Variants of a nanobody against an Asgard winged helix-turn-helix regulator

The target was a winged helix-turn-helix transcriptional regulator from the Asgard group: MIDPLNRKIVNILLEDSRTPYVTIAEKINRSESTVRQRISKLLEKGIIEKYTIQIDPAALGYNSVAYIGLNVESPKLLKVLRDLKKVEGIVTISTTTGDYMILCEIWAEDGVHLTKISEKIEEIDGVLEIRPSMILDKYYL

The starting nanobody, numbered sequentially along its chain, was: QLQLVESGGGLVQAGGSMRLSCAASRNVVGDSVGWHRQAPGKQRELVAKIFKEKPRYADSVKGRFTISRDNTKNTVYLQMNSLKVEDTAVYYCAALDFAAFPQYWGQGTQVTVSS

Co-folded model of the target and the binder:
């Protein structure tokens, strides 16, 4: 569990990771050098894993986006995860509890491309069943 | 829309054999087609499926059951050999259409294995 000051810094960055350090420092009533040192430590410890962006997939030509839930043979879970990492179009892979063991988010150019990606996933040795769901809208909170 | 109709179920003695058929109302060459079963008081489970001529089997039926299809008849078969009492269930045909992602189900056929 991170300390309260680091929690405030992280919450500001969760809203806008481009918030200038001087602005963070003003919001938490500390020096800019304190903010810089704390963020450097959060990166070093792997608490901040990386900086990235959220983007509309359609802006990059990805017009068919889906979740695909997978059930797999239990002894082959790790093998399936390694094979899934080789499939172009998969942007996230999660292991889950509940009705599925693996949940993937897929960005495809169109419906034909999404079908091909889904068939490739179905063919992976160890995959028993897939349940695709088209993503219609995402709401970020 | 896809309709699936199972046939071939019934009563069989343990150690015996039975073949189930699933007739599809359209060509299912591009679909993942297979069989699930539901024993009383249990959840429905995958038994076997076939996609692009690659069969997959649940561990409990490997070596005893064989899935196949005849694309000229739009029919998928489940050959069940060395049947055990625990194979008793309602067997359902199911197909996944990759183009639209609906999964289609048949009405089911009862298989009863007596000792």
């Amino acid at each position: 569990m991170i300390d309260p000051l680091n929690r405030k810094i992280v919450n500001i960055l969760l809203e806008d990771s481009r918030t200038p350090y001087v602005t963070i420092a003003e919001k938490i009533n500390r020096s800019e050098s304190t903010v810089r040192q704390r963020i450097s430590k959060l990166l070093e410890k792997g608490i901040i894993e990386k900086y990235t962006i959220q983007i509309d997939p359609a802006a990059l030509g990805y017009n068919s986006v889906a979740y695909i839930g997978l059930n797999v043979e239990s002894p082959k879970l790790l093998k399936v995860l390694r094979d899934l990492k080789k499939v172009e179009g998969i942007v996230t892979i999660s292991t889950t509890t509940g009705d599925y063991m693996i949940l993937c988010e897929i960005w495809a150019e169109d419906g034909v491309h999404l079908t091909k990606i889904s068939e490739k996933i179905e063919e992976i040795d160890g995959v028993l069943e897939i349940r695709p769901s088209m993503i219609l809208d995402k709401y970020y909170l | 829309q896809l309709q699936l109709v199972e046939s071939g179920g019934g009563l069989v003695q343990a150690g015996g054999s039975m073949r189930l058929s699933c007739a599809a109302s359209r060509n299912v060459v591009g679909d993942s087609v297979g069989w699930h079963r539901q024993a009383p008081g249990k959840q429905r489970e995958l038994v076997a499926k076939i996609f692009k001529e690659k069969p997959r089997y649940a561990d409990s039926v490997k070596g005893r059951f064989t899935i196949s299809r005849d694309n000229t008849k739009n029919t998928v078969y489940l050959q069940m050999n060395s049947l055990k009492v625990e194979d008793t269930a309602v067997y359902y045909c199911a197909a996944l259409d990759f183009a639209a992602f609906p999964q289609y189900w048949g009405q089911g056929t009862q298989v009863t294995v007596s000792s």

The structures and binding outcomes described here are computed predictions, with no measurements behind them.

The first step introduced p.Val28Ile + p.Pro102Gln + p.Gln103Arg into the starting nanobody, which had no reliably modelled placement on the target. Predicted affinity increased greatly, and all three mutations were carried forward. In CDR3, Arg103 formed a salt bridge with target Glu129 and a hydrogen bond to the backbone of target Ile130. Gln102 only grazed target Pro132, and Ile28 in CDR1 made no consistent contact. The contribution of each mutation could not be separated.

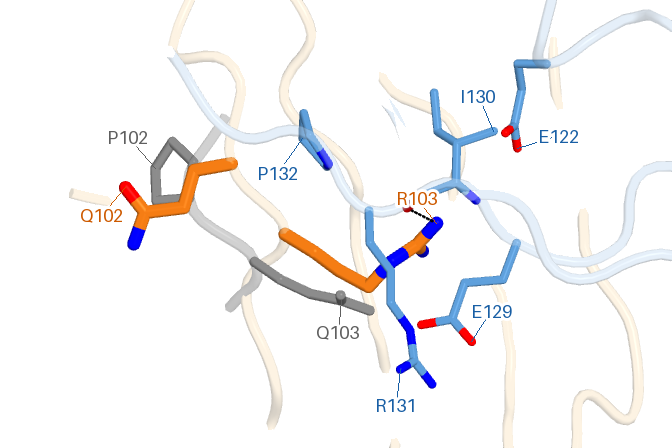
The mutations p.Pro102Gln + p.Gln103Arg, with old side chains in gray, new ones in orange, and target residues including Glu129, Ile130 and Pro132 in blue. Dashes in these pictures mark polar contacts in a single prediction; the text goes by what most predictions agree on, which may be fewer bonds.

The second step combined p.Ala99Arg + p.Phe101Arg + p.Arg103Lys in CDR3. Ala99 had brushed target Thr115, Arg103 had held target Glu129 and Ile130, and Phe101 had rested on a largely hydrophobic target patch of Ala66, Ile68, Leu114, Pro132, Ser133 and Met134. The variant was predicted to bind much more weakly. Arg99 still only brushed Thr115, while Lys103 kept the salt bridge without the backbone bond. Arg101 hydrogen-bonded to target Thr115 and the Gly111 backbone, but retained only Leu114 and Met134 of the patch. A charge probably suited that surface poorly, though it was not tested alone.

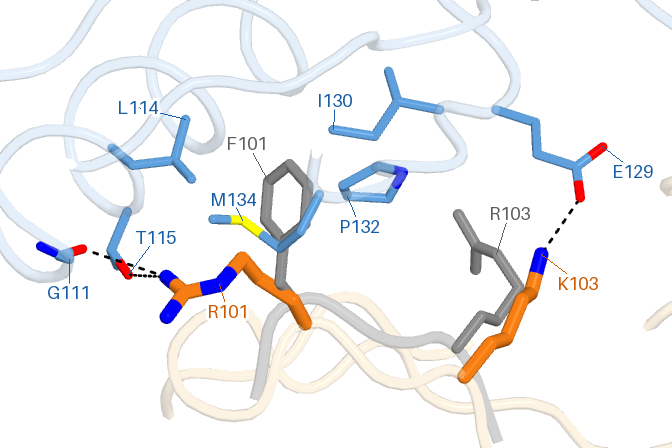
The mutations p.Phe101Arg + p.Arg103Lys with target Leu114, Thr115, Glu129 and Met134.

Next, p.Phe51Leu replaced a CDR2 ring that lay against Glu119, Glu122 and Glu123 on a target helix. Predicted affinity decreased. Leu51 no longer reached Glu119, suggesting that the broader ring better covered the carbon stems of these glutamates.

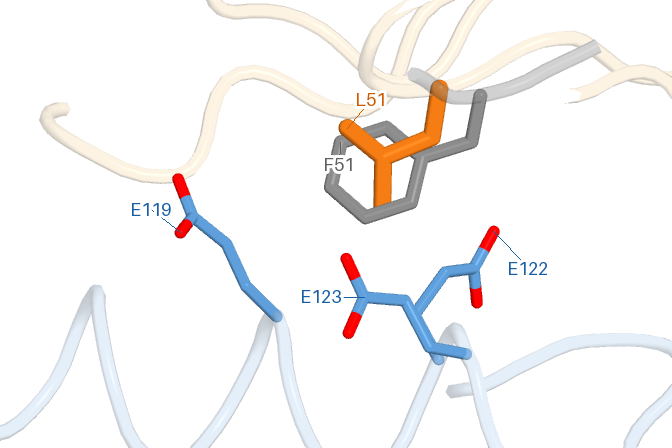
The mutation p.Phe51Leu with target Glu119, Glu122 and Glu123.

The fourth step was p.Lys49Tyr + p.Lys52Leu + p.Phe101Arg. In CDR2, Lys49 had formed a salt bridge with target Glu122 and a hydrogen bond to the Val127 backbone, and Lys52 had paired with target Glu119 and Glu123. Phe101 had covered the hydrophobic patch. The combination was computed to be strongly unfavorable, and the nanobody could no longer be placed reliably. Removing positive charges beside an acidic helix, adding bulk at position 49 and disturbing the patch may all have contributed.

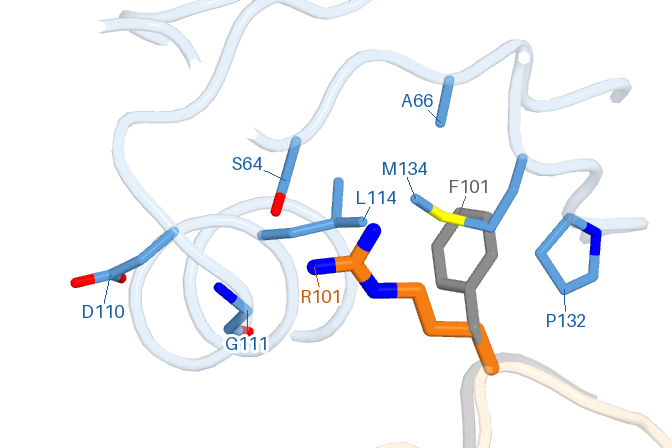
The mutation p.Phe101Arg, overlaid on the earlier design's pose, with target Ala66, Leu114, Pro132 and Met134.

The fifth step, p.Phe51Tyr + p.Phe101Leu + p.Arg103Ser, altered the residues touching the target's acidic helix, hydrophobic patch and Glu129–Ile130 strand, respectively. Predicted affinity decreased sharply. No dependable binding geometry emerged, so there were no contacts from which to identify a cause.

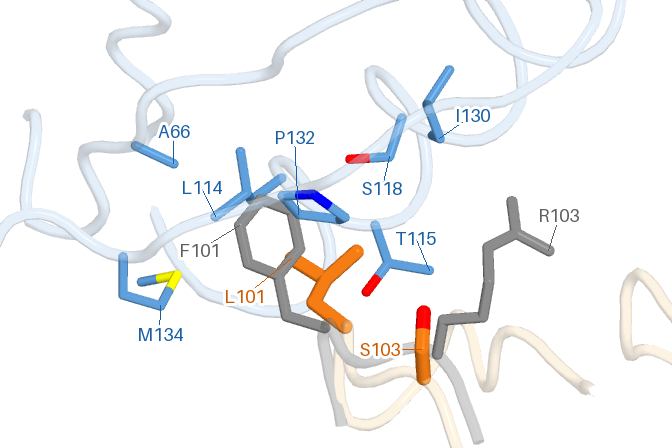
The mutations p.Phe101Leu + p.Arg103Ser with target Leu114, Ile130, Pro132 and Met134.

In the sixth step, p.Lys49Gln changed the lysine that bonded to target Glu122 and Val127. Predicted affinity was essentially unchanged, and lysine was retained. Gln49 hydrogen-bonded to Glu122, implying that a flexible polar side chain could serve here without a charge.

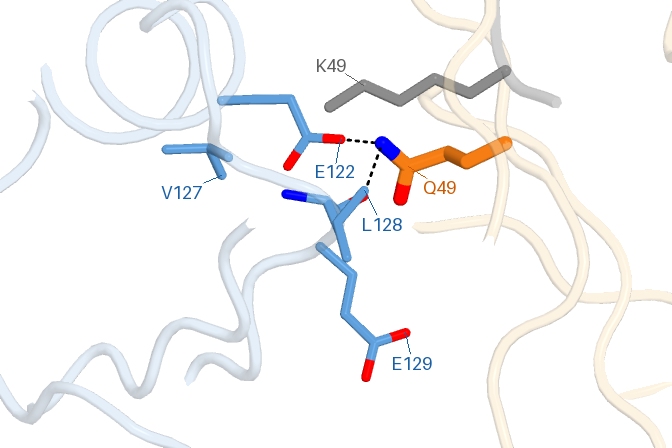
The mutation p.Lys49Gln with target Glu122 and Val127.

The seventh step, p.Arg103Asn, replaced the arginine that linked target Glu129 and the Ile130 backbone. This variant was predicted to bind more tightly and became the best design so far. Asn103 gave up the salt bridge but kept the backbone bond. Elsewhere, nanobody Arg56 gained a hydrogen bond to the backbone of target Glu122, and nanobody Phe98 stopped packing against target Thr115. A short amide may have reached the strand at less cost in flexibility than the long arginine.

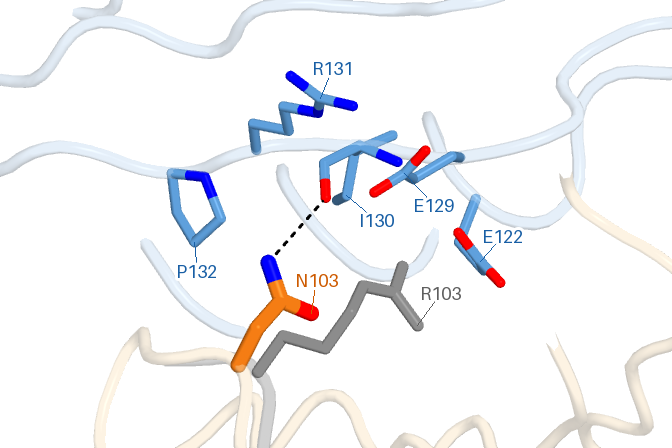
The mutation p.Arg103Asn with target Glu122, Glu129 and Ile130.

That asparagine, with its bond to target Ile130, was then exchanged through p.Asn103Met. The mutation was computed to be highly unfavorable. Met103 made only glancing contact with target Ile130 and Pro132, although nanobody His36 gained a hydrogen bond to target Glu129 and Lys49 gained packing against target Glu122. The likely cost was the backbone hydrogen bond, which methionine did not replace.

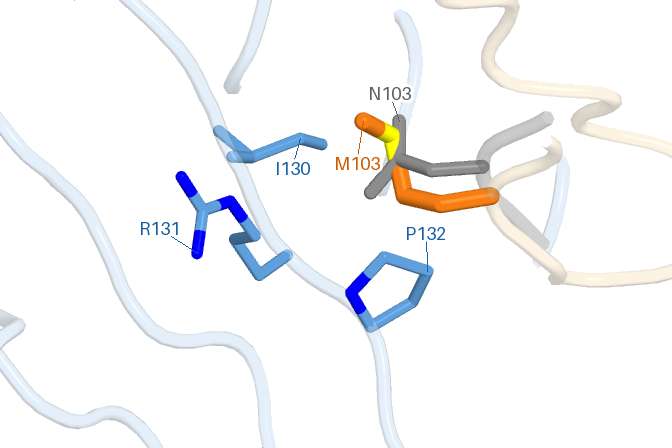
The mutation p.Asn103Met with target Ile130, Arg131 and Pro132.

The ninth step, p.Phe101Trp, enlarged the ring on the target's hydrophobic patch. Predicted affinity decreased markedly. Trp101 touched nearly the same target residues, trading Ser133 for Ser118. These contacts did not explain the loss, though the larger ring may have fitted awkwardly.

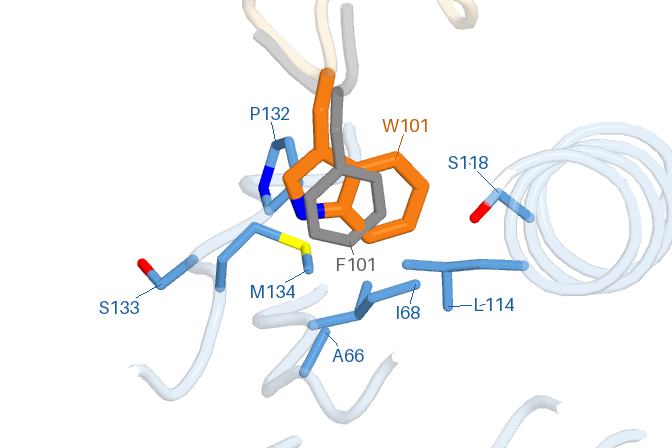
The mutation p.Phe101Trp with target Ile68, Leu114, Ser118 and Pro132.

The tenth step, p.Phe101Leu, put a smaller side chain on the same patch. The variant was predicted to bind more weakly than the best design so far. Leu101 reached only target Leu114 and Pro132, suggesting that hydrophobicity was insufficient without the reach and shape of phenylalanine.

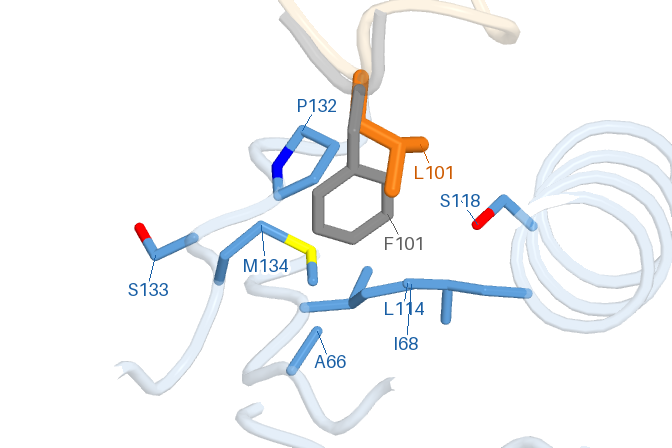
The mutation p.Phe101Leu with target Ala66, Ile68, Leu114 and Pro132.

Next came p.Lys49Trp. In the best design so far, Lys49 paired with target Glu122, bonded to the backbones of target Val127 and Leu128, and leaned on Leu128. The change was computed to be strongly unfavorable and left no reliable model of the complex. A rigid indole presumably could not reproduce this polar network.

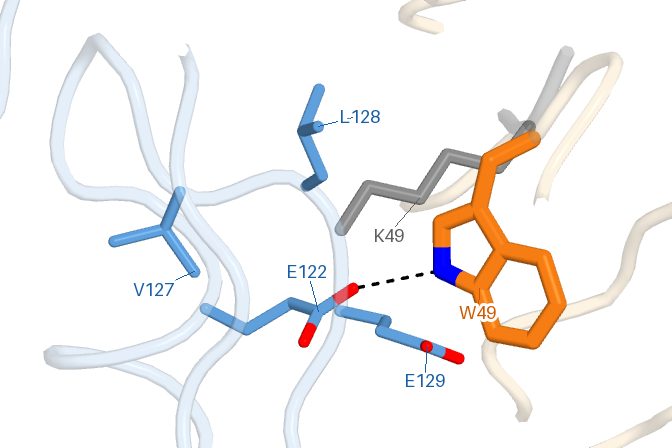
The mutation p.Lys49Trp with target Glu122, Val127 and Leu128.

The twelfth step, p.Phe98Thr, changed a CDR3 residue that lay along target Ser118, Glu119 and Glu122 and bonded through its own backbone to target Thr115. Predicted affinity decreased greatly. Thr98 kept most of these contacts and added a hydrogen bond to Glu119, but lost Glu122, which nanobody Leu96 now touched. The new bond apparently did not compensate for the ring's coverage of the helix.

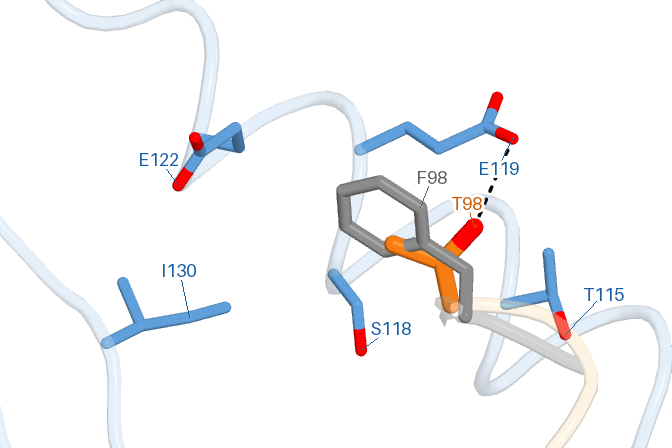
The mutation p.Phe98Thr with target Thr115, Ser118, Glu119 and Glu122.

In CDR1, p.Ser32Arg replaced a serine that touched and hydrogen-bonded to target Glu122. Predicted affinity stayed about level, and serine was kept. Arg32 formed a salt bridge with Glu122, but nanobody Arg56 lost its bonds to the target backbone at Glu122 and Ile124, and Lys49 lost its packing against target Leu128. Gains and losses may have cancelled.

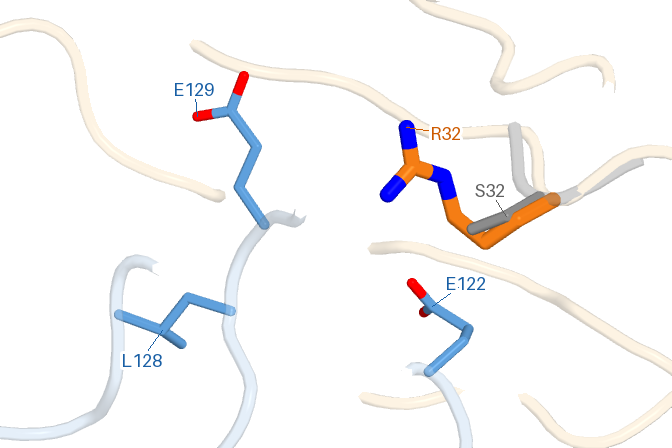
The mutation p.Ser32Arg with target Glu122, Leu128 and Glu129.

The fourteenth step, p.Lys49Phe, returned to the lysine engaging target Glu122, Val127 and Leu128. The variant was predicted to bind far more weakly, and its position on the target became uncertain. A phenyl ring offers neither charge nor hydrogen-bond donors, which probably made it a poor match for this site.

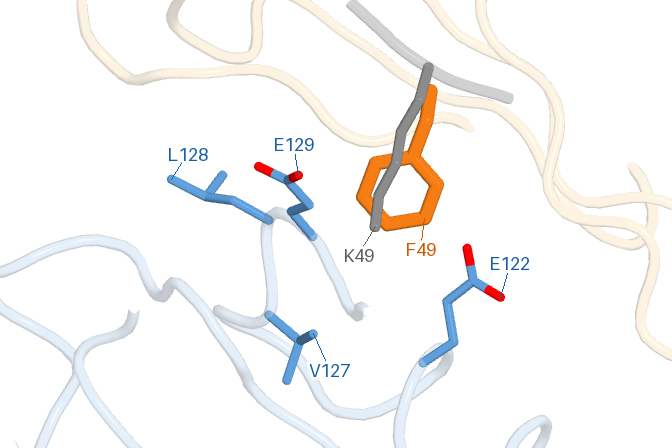
The mutation p.Lys49Phe with target Glu122, Val127 and Leu128.

The same lysine, with the same partners, was then changed by p.Lys49Tyr alone. Predicted affinity decreased steeply, again without a settled binding geometry. Since the hydroxyl did not rescue the ring while glutamine had been tolerated, aromatic bulk and rigidity seemed a likelier problem than loss of charge.

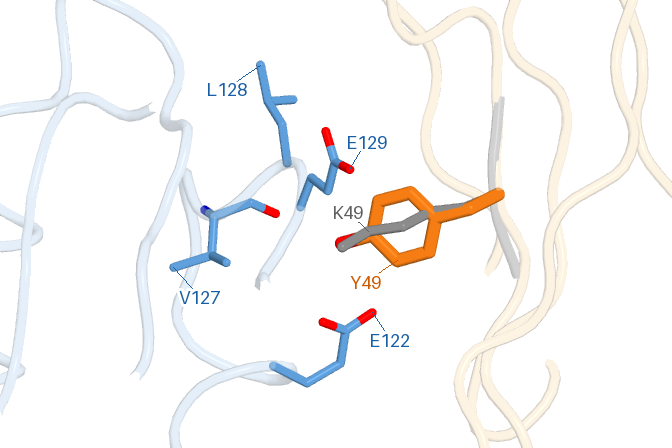
The mutation p.Lys49Tyr, overlaid on the earlier design's pose, with target Glu122, Val127 and Leu128.

The sixteenth step combined p.Ser32Tyr + p.Leu96Asn + p.Phe98Ser. Ser32 had bonded to target Glu122, Leu96 had rested on target Ile130 and Pro132, and Phe98 had lined the helix. The set was computed to be highly unfavorable and gave no trustworthy placement. Making two hydrophobic CDR3 residues polar was a plausible cause, but could not be separated from the added bulk at position 32.

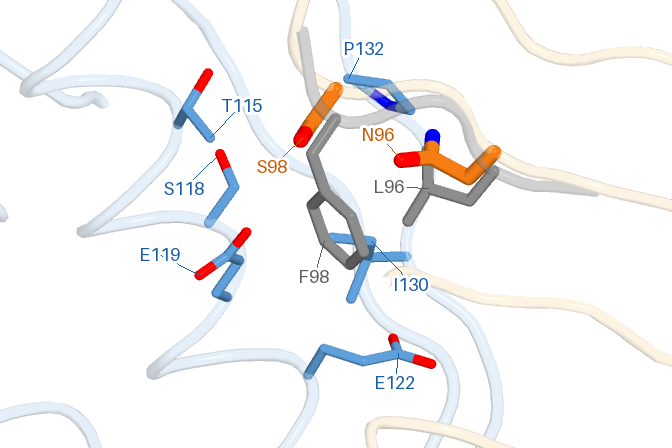
The mutations p.Leu96Asn + p.Phe98Ser, overlaid on the earlier design's pose, with target Ser118, Glu119, Ile130 and Pro132.

The seventeenth step, p.Phe98Leu, exchanged the ring lying on target Ser118, Glu119 and Glu122 for an aliphatic side chain. The variant was predicted to bind more weakly. Leu98 preserved the other contacts but, like threonine, missed Glu122. Its milder penalty suggested that nonpolar bulk replaced part of the ring's contribution.

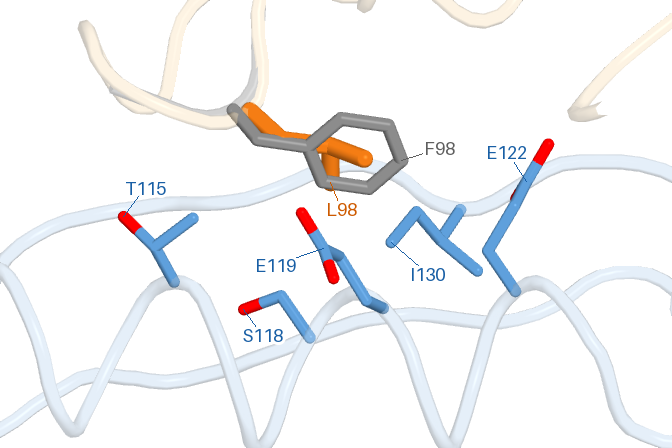
The mutation p.Phe98Leu with target Thr115, Ser118, Glu119 and Glu122.

The best design overall came from the seventh step and differed from the start by p.Val28Ile + p.Pro102Gln + p.Gln103Asn. It was predicted to bind much more tightly than the start, through an interface modelled with moderate confidence. Its sequence was: QLQLVESGGGLVQAGGSMRLSCAASRNIVGDSVGWHRQAPGKQRELVAKIFKEKPRYADSVKGRFTISRDNTKNTVYLQMNSLKVEDTAVYYCAALDFAAFQNYWGQGTQVTVSS

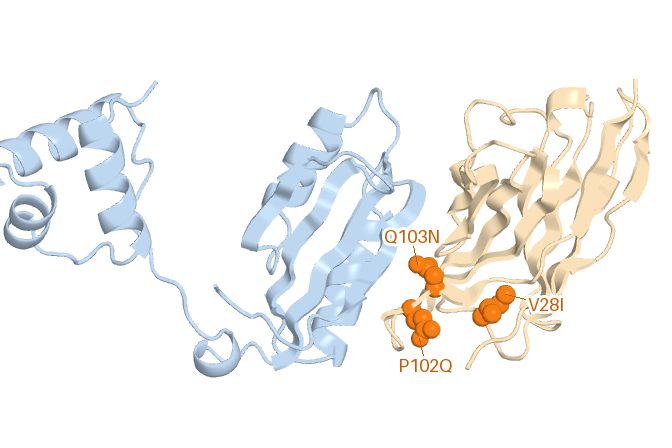
The whole final complex, with the target in pale blue, the nanobody in pale orange and side chains that differ from the start as orange spheres.

Against this target, the predictions favored phenylalanine at nanobody position 101 for the hydrophobic patch, and at positions 51 and 98 for covering the acidic helix. They favored a side chain at position 103 that hydrogen-bonds to the target Ile130 backbone, preferably asparagine, and a flexible polar residue, lysine or glutamine, at position 49 beside target Glu122. Position 32 accepted serine or arginine. Nanobody Lys52 and Arg56 added polar bonds around the end of the helix, while Leu46 and Leu96 lay against the adjoining strand, although none of these was varied alone. The predictions disfavored aromatic residues at position 49, methionine at 103, tryptophan or leucine at 101, and smaller side chains in place of the rings at 51 and 98.